# Designing a minibinder for a PurM-like domain

The target is a PurM-like C-terminal domain-containing protein from Caulobacterales.

Target sequence: MGASGYDALIASTTQLNTPGPQLSALSEVHAVTDVTGFGLLGHALEMARGCGATVEIDEDAPDWLPGSVDLAQAGVRTGASVRNWSAYGDAVLLPSETPDWRRDLLTDPQTSGGLLIAVAPTGVQAVMDLVTGMGFPSARRVGRVVKGGPCVVVR

Starting binder: GRYFFDPFPFEGYGNRFSPLFRFFRDPDGRLRVRVTATLYVYDDGRVRRIRRTYDEDAEDFRSRNFRDIFREAIRRFLALR

Folding the sequences together gives this model.
Amino acid sequence: MGASGYDALIASTTQLNTPGPQLSALSEVHAVTDVTGFGLLGHALEMARGCGATVEIDEDAPDWLPGSVDLAQAGVRTGASVRNWSAYGDAVLLPSETPDWRRDLLTDPQTSGGLLIAVAPTGVQAVMDLVTGMGFPSARRVGRVVKGGPCVVVR
Amino acid sequence: GRYFFDPFPFEGYGNRFSPLFRFFRDPDGRLRVRVTATLYVYDDGRVRRIRRTYDEDAEDFRSRNFRDIFREAIRRFLALR
């Protein structure tokens, strides 16, 4: 974590041919991981465990793939979402009354591919500029990394 | 189930692989990366985690794409004991 006592957490839906190495040239970038088969929450949990910190996710912040929200709300889900939740759901705190479709999106690999980047708040714009300059401007600030035990909290 | 859109399939395993890259400067000011790589092994109703951590020089990361770095993490994970 940086001097502010927390890192901003940015999720990009850009594919893994995105130059993660160029992100490491930004001194404010502290950690990078993929968001792939475990979905957003699973890889956020890996970030939390690897950093020894709590990761907070803002449930409405991700820039979901077109149509995926509508499909999830209509009850279309994947087996991966169910398996992912069963594997790590005990380390994730969801808001009370979170609808199943939102949990399905947060755990589904098909709707949240790309990178998860922990960056000091002063570096957020540089990361955004770098990722969007790659031609895939789906990067969003989705939460933060804060001091605490390793878990994921969805707000 | 199998997800062909997964850009990091641990092909042949049916499992999940997750590397985390943490960047830091050593006391000499050199850019380093601490790689914490986790393999998730699914056994019906249970998940087992195998986690390996190593540090390496990150000075040449600017010249490599992320896909190649992730593939090297898989190779390093398989080679560690």

All structures and binding changes here are computed from predicted interfaces, not measured.

## The binder's first strand and its surroundings

What happens when the binder takes Tyr3 to Arg, Asp6 to Glu, Ser18 to Lys and Leu31 to Tyr?

The design ranks worse than the start and has no reliable pose. Of these residues, only Ser18 had a firm contact, a hydrogen bond to the target's His43. A long, charged lysine may fit poorly there, but the mutations cannot be separated.

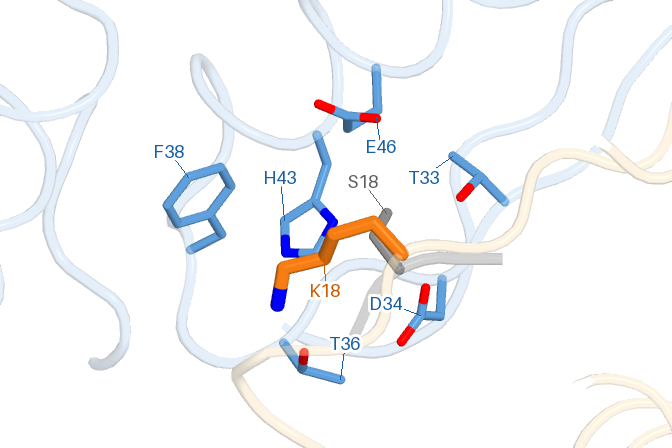
Ser18 to Lys near the target's Asp34, His43 and Glu46, with the old side chain gray, the new one orange and target residues blue. Here and below, any dashes link polar atoms that lie close in one sampled model; only those that persist from model to model count as bonds in the text.

How do Phe23 to Tyr and Phe70 to Leu fare together?

They make a far poorer predicted binder, whose position on the target is uncertain. Phe23 lay against the target's Ser24 and Val32, and Phe70 against Asp34. The added hydroxyl or the lost ring could be responsible.

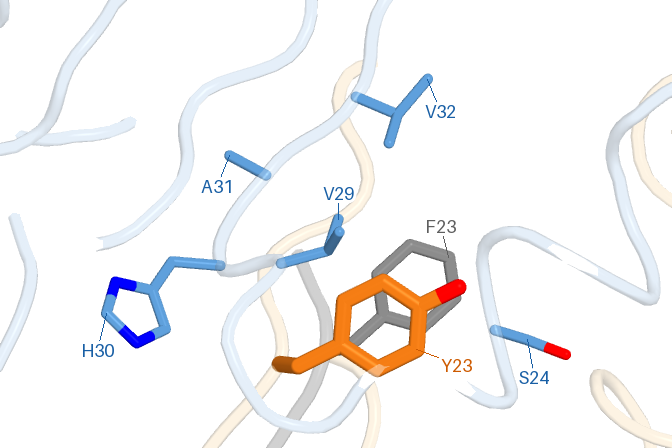
Phe23 to Tyr beside the target's Ser24, Val29 and Val32.

What about Tyr3 to Met, Phe23 to Ile, Phe61 to Leu and Arg67 to Ile?

This design scores below the start, again without a dependable pose. Tyr3 and Phe61 made little or no contact, and Arg67 bonded to the target's Leu16 through its backbone. Phe23 gives up the clearest side-chain packing, so its flat ring may matter.

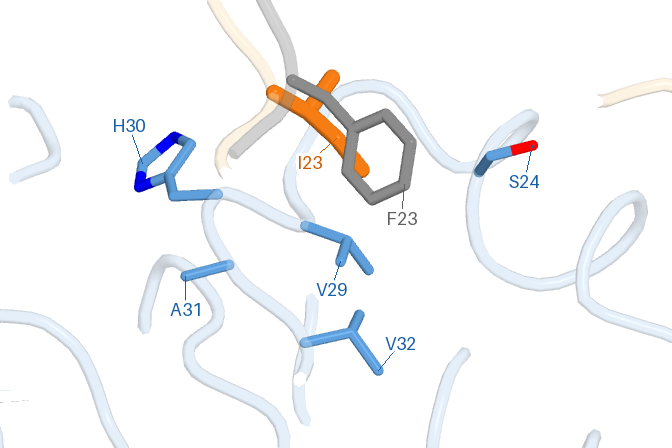
Phe23 to Ile with the target's Ser24, His30 and Val32.

What follows from Arg16 to Thr, Ser18 to Gly, Pro19 to Ala and Arg51 to Glu?

The design comes out ahead in the prediction and becomes the best design so far, carrying all four mutations forward. The pose shifts. Thr16 still rests on the target's Gly37 and Phe38, without placing a positive charge near Arg83. Gly18 gives up the bond to His43, while Ala19, which has the backbone NH that proline lacks, adds backbone hydrogen bonding with Asp34.

Glu51 trades a salt bridge with the target's Glu46 for a like-charge approach, but the binder's Arg49 takes over that bridge. Charge relief and better backbone pairing may both help, though no mutation is isolated.

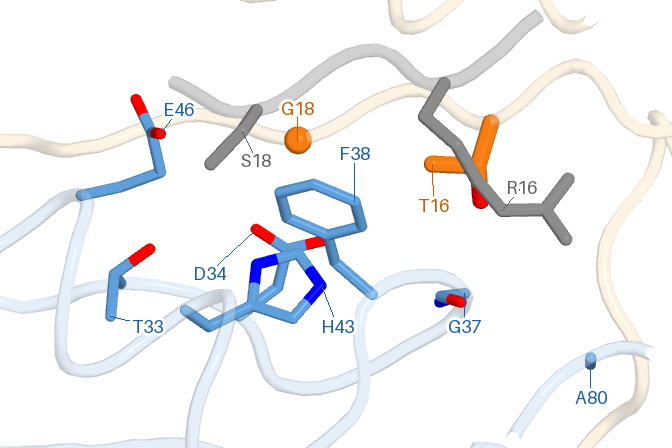
Arg16 to Thr and Ser18 to Gly near the target's Gly37, Phe38 and His43.

## The binder's loops and third strand

What do Phe5 to Leu and Arg62 to Ile do?

The design ranks about level with the best design so far and is not kept. Leu5 only grazes the target's Leu16. Ile62 packs against Leu23 and Leu26, where arginine merely brushed Pro21, but this hydrophobic contact brings no net gain.

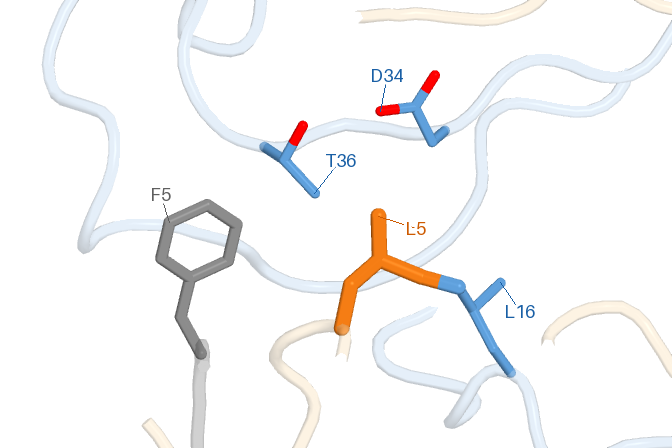
Phe5 to Leu near the target's Leu16 and Asp34, with the old binder laid onto the new pose.

What results from Tyr3 to Phe, Leu31 to Met, Arg49 to Tyr and Phe70 to Met?

It scores far below the best design so far. In a shifted pose, the binder's Tyr49 reaches the target's Phe38 and the backbone of Ala87, but the salt bridge with Glu46 is gone. Met70 hardly meets Asp34, and positions 3 and 31 make no lasting contact. The lost bridge is a plausible cause.

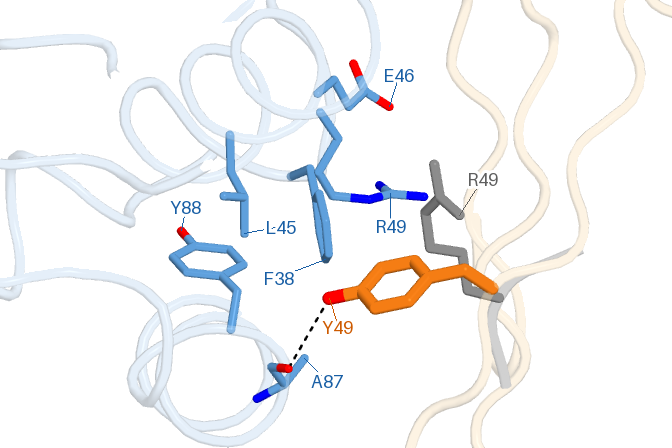
Binder Arg49 to Tyr among the target's Phe38, Glu46 and Ala87.

How does Asn65 to Val fare alone?

It ranks worse. Asparagine lightly touched the target's Asn17 and Pro21, whereas valine packs on Asn17. That does not explain the loss, although the binder's loop may prefer asparagine's backbone shapes.

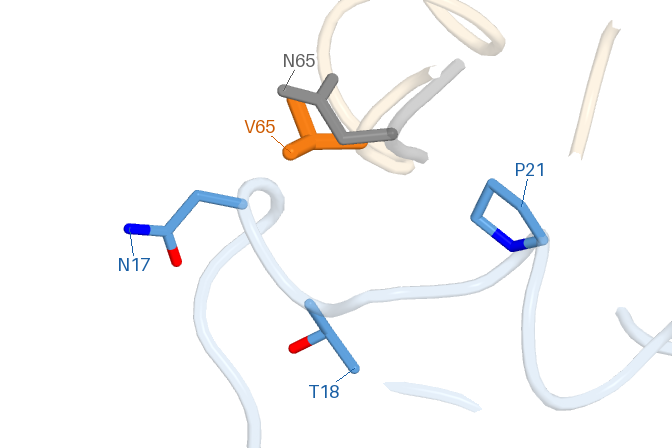
Asn65 to Val beside the target's Asn17, Thr18 and Pro21.

## The binder's sheet and nearby loops

What comes of Asp6 to Met, Leu20 to Asn, Tyr42 to Ser and Phe61 to Trp?

The design falls far behind in the prediction, with no trustworthy pose. Leu20 covered the target's Thr33, Met47 and Gly50, a largely nonpolar patch that probably suits asparagine badly. Serine also lacks the ring that Tyr42 laid against Arg83. Asp6 and Phe61 had little or no contact to lose.

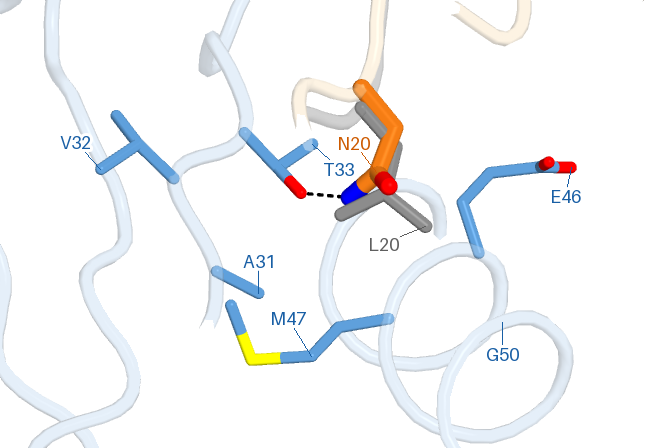
Leu20 to Asn near the target's Thr33, Met47 and Gly50.

What if Tyr42 to Ala comes with Arg62 to Phe?

The result is a poorer predicted binder, and the pose moves. Phe62 gains packing on the target's Ser24 and Ala25. Ala42, however, scarcely reaches Arg83 and cannot make tyrosine's hydrogen bond to Asn84, which may outweigh that gain.

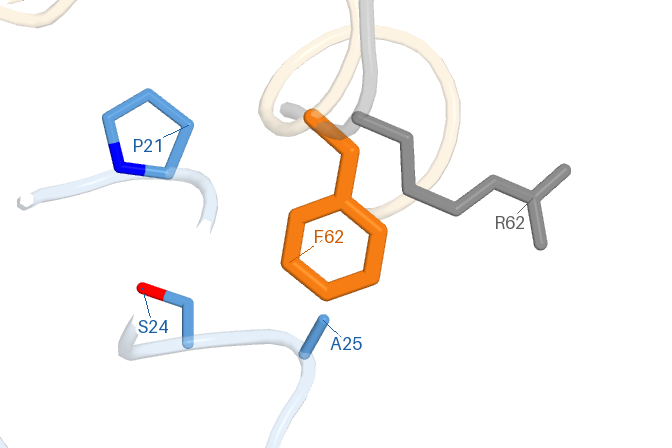
Arg62 to Phe beside the target's Pro21, Ser24 and Ala25.

Where do Tyr3 to Phe and Asn65 to Ser leave the design?

It ranks worse. Position 3 still has no stable contact, and Ser65 only skims the target's Pro21. The binder shifts, its Phe66 exchanging Thr18 for Pro21. The contacts offer no clear cause, though this again replaces Asn65.

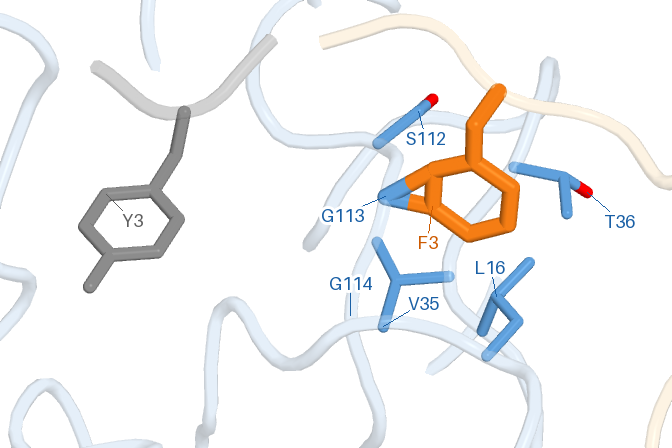
Tyr3 to Phe near the target's Leu16, Val35 and Thr36, with the old binder laid onto the new pose.

What happens when Tyr42 to Phe accompanies Arg62 to Phe?

This is a better predicted binder, and both mutations stay in the new best design so far. Phe42 loses the bond to the target's Asn84 but packs on Arg83 and Ala87, while Phe62 settles against Pro21 and Ser24.

The earlier Ala42 design also had Phe62, so position 42 accounts for the difference between them. The ring seems to matter more than tyrosine's hydroxyl, perhaps because it can lie flat along an arginine.

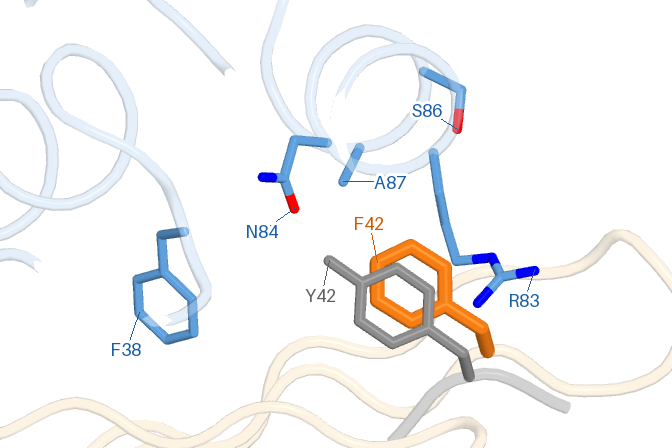
Tyr42 to Phe with the target's Arg83, Asn84 and Ala87.

What is the effect of Phe17 to Asn with Phe62 to Tyr?

The design scores far below the best design so far. Asn17 bonds to the backbone of the target's Thr36, replacing light contacts around Phe38 and His43. Tyr62 bonds to the backbone of Ser24 but leaves Pro21, and the binder's Thr38 loses packing on Phe38 and Glu46. The new hydrogen bonds apparently fail to repay the lost packing.

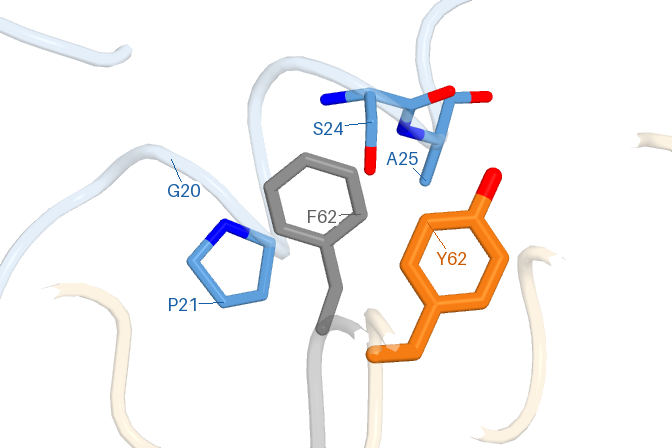
Phe62 to Tyr near the target's Pro21, Ser24 and Ala25.

How about Leu20 to Met, Arg22 to Ala, Phe42 to Asn and Phe62 to Tyr?

It ranks far worse. Met20 preserves leucine's contacts, but Ala22 loses the hydrogen bond to the backbone of the target's Gly50 and the packing on Gly50 and Cys51. Asn42 only brushes Arg83, and Tyr62 moves to Gln22. Several losses probably add up.

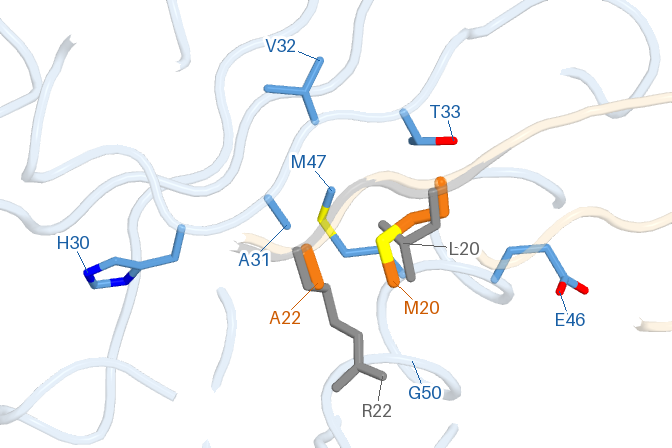
Leu20 to Met and Arg22 to Ala near the target's Thr33, Met47 and Gly50.

## The binder's helix and sheet edge

What does Phe70 to Glu do alone?

It comes out ahead in the prediction and is kept in the best design so far. Glu70 packs against the target's Asp34 as phenylalanine did, now bringing two negative charges together, and the binder's Ala19 loses its bonds to Asp34. These contacts do not explain the gain.

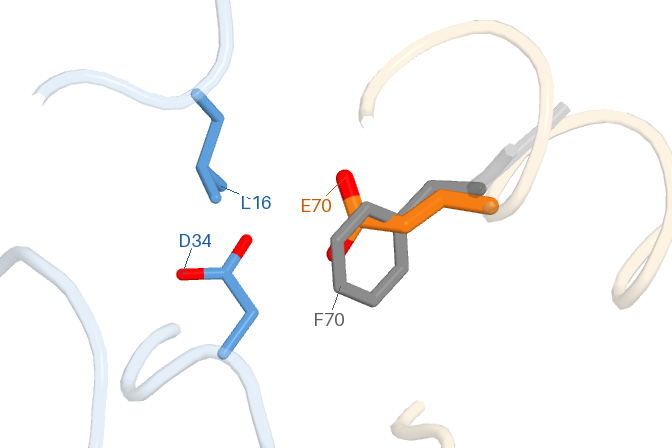
Phe70 to Glu beside the target's Leu16 and Asp34.

How does the binder respond to Phe17 to Tyr?

It becomes a far poorer predicted binder. Phe17 only grazed the target's Thr36 and Phe38; tyrosine keeps just the touch on Thr36, and the pose shifts. Such faint contacts hardly account for the drop, but with asparagine also losing, the site may disfavor polar groups.

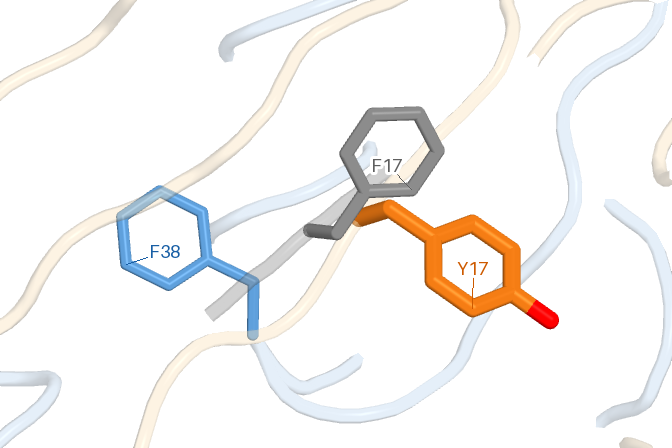
Phe17 to Tyr near the target's Phe38.

And Phe17 to Tyr together with Arg52 to Ser?

This design, too, scores far below the best design so far. Tyr17 lightly touches the target's Thr36 and Phe38, and position 52 makes no lasting contact before or after. Tyr17 is the likely cause, since it loses heavily alone.

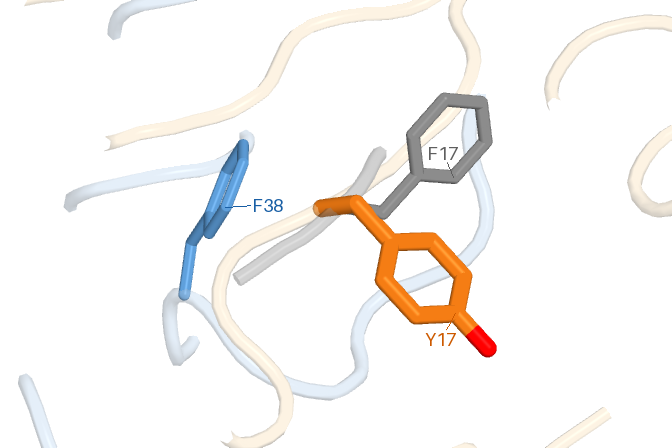
Phe17 to Tyr, from the design with Ser52, beside the target's Phe38.

## The whole interface

The best design overall carries Arg16 to Thr, Ser18 to Gly, Pro19 to Ala, Tyr42 to Phe, Arg51 to Glu, Arg62 to Phe and Phe70 to Glu. It ranks far better than the start, with a confidently predicted interface.

Final binder: GRYFFDPFPFEGYGNTFGALFRFFRDPDGRLRVRVTATLYVFDDGRVRRIERTYDEDAEDFFSRNFRDIEREAIRRFLALR

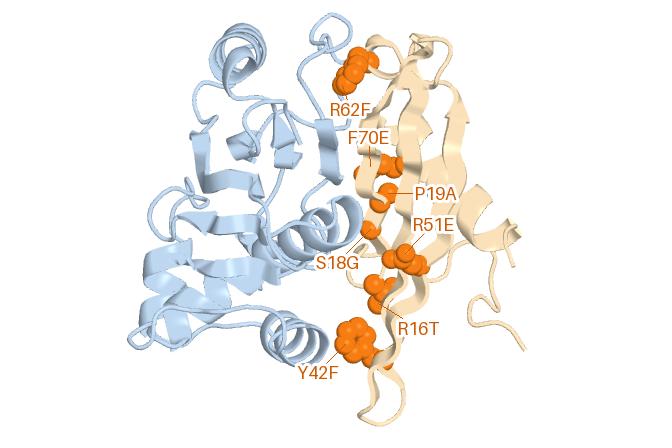
The final complex, with the target pale blue, the binder pale orange and side chains that differ from the start as orange spheres.

The predictions favor a binder strand that pairs with the target's His30 to Thr33 through the backbones of Ala19, Phe21 and Phe23. Along it, nonpolar Leu20 covers Met47, long Arg22 reaches Gly50, and Phe23's ring lies on Val29 to Val32. The target's Glu46 is met by hydrogen bonds from the binder's Thr38 and Tyr40 and a salt bridge from its Arg49.

Aromatic rings suit binder position 42, against the target's Arg83 and Ala87, and position 62, near Ser24, while Phe66 covers Leu16 and Leu115. Glutamate is favored at 70 despite the nearby Asp34.

The predictions argue most clearly against tyrosine at binder position 17, a small side chain at 42 and valine at 65. Designs that replace Phe23, remove Arg22 or Arg49, or put polar groups at 20 or 62 also lose, though always alongside other mutations.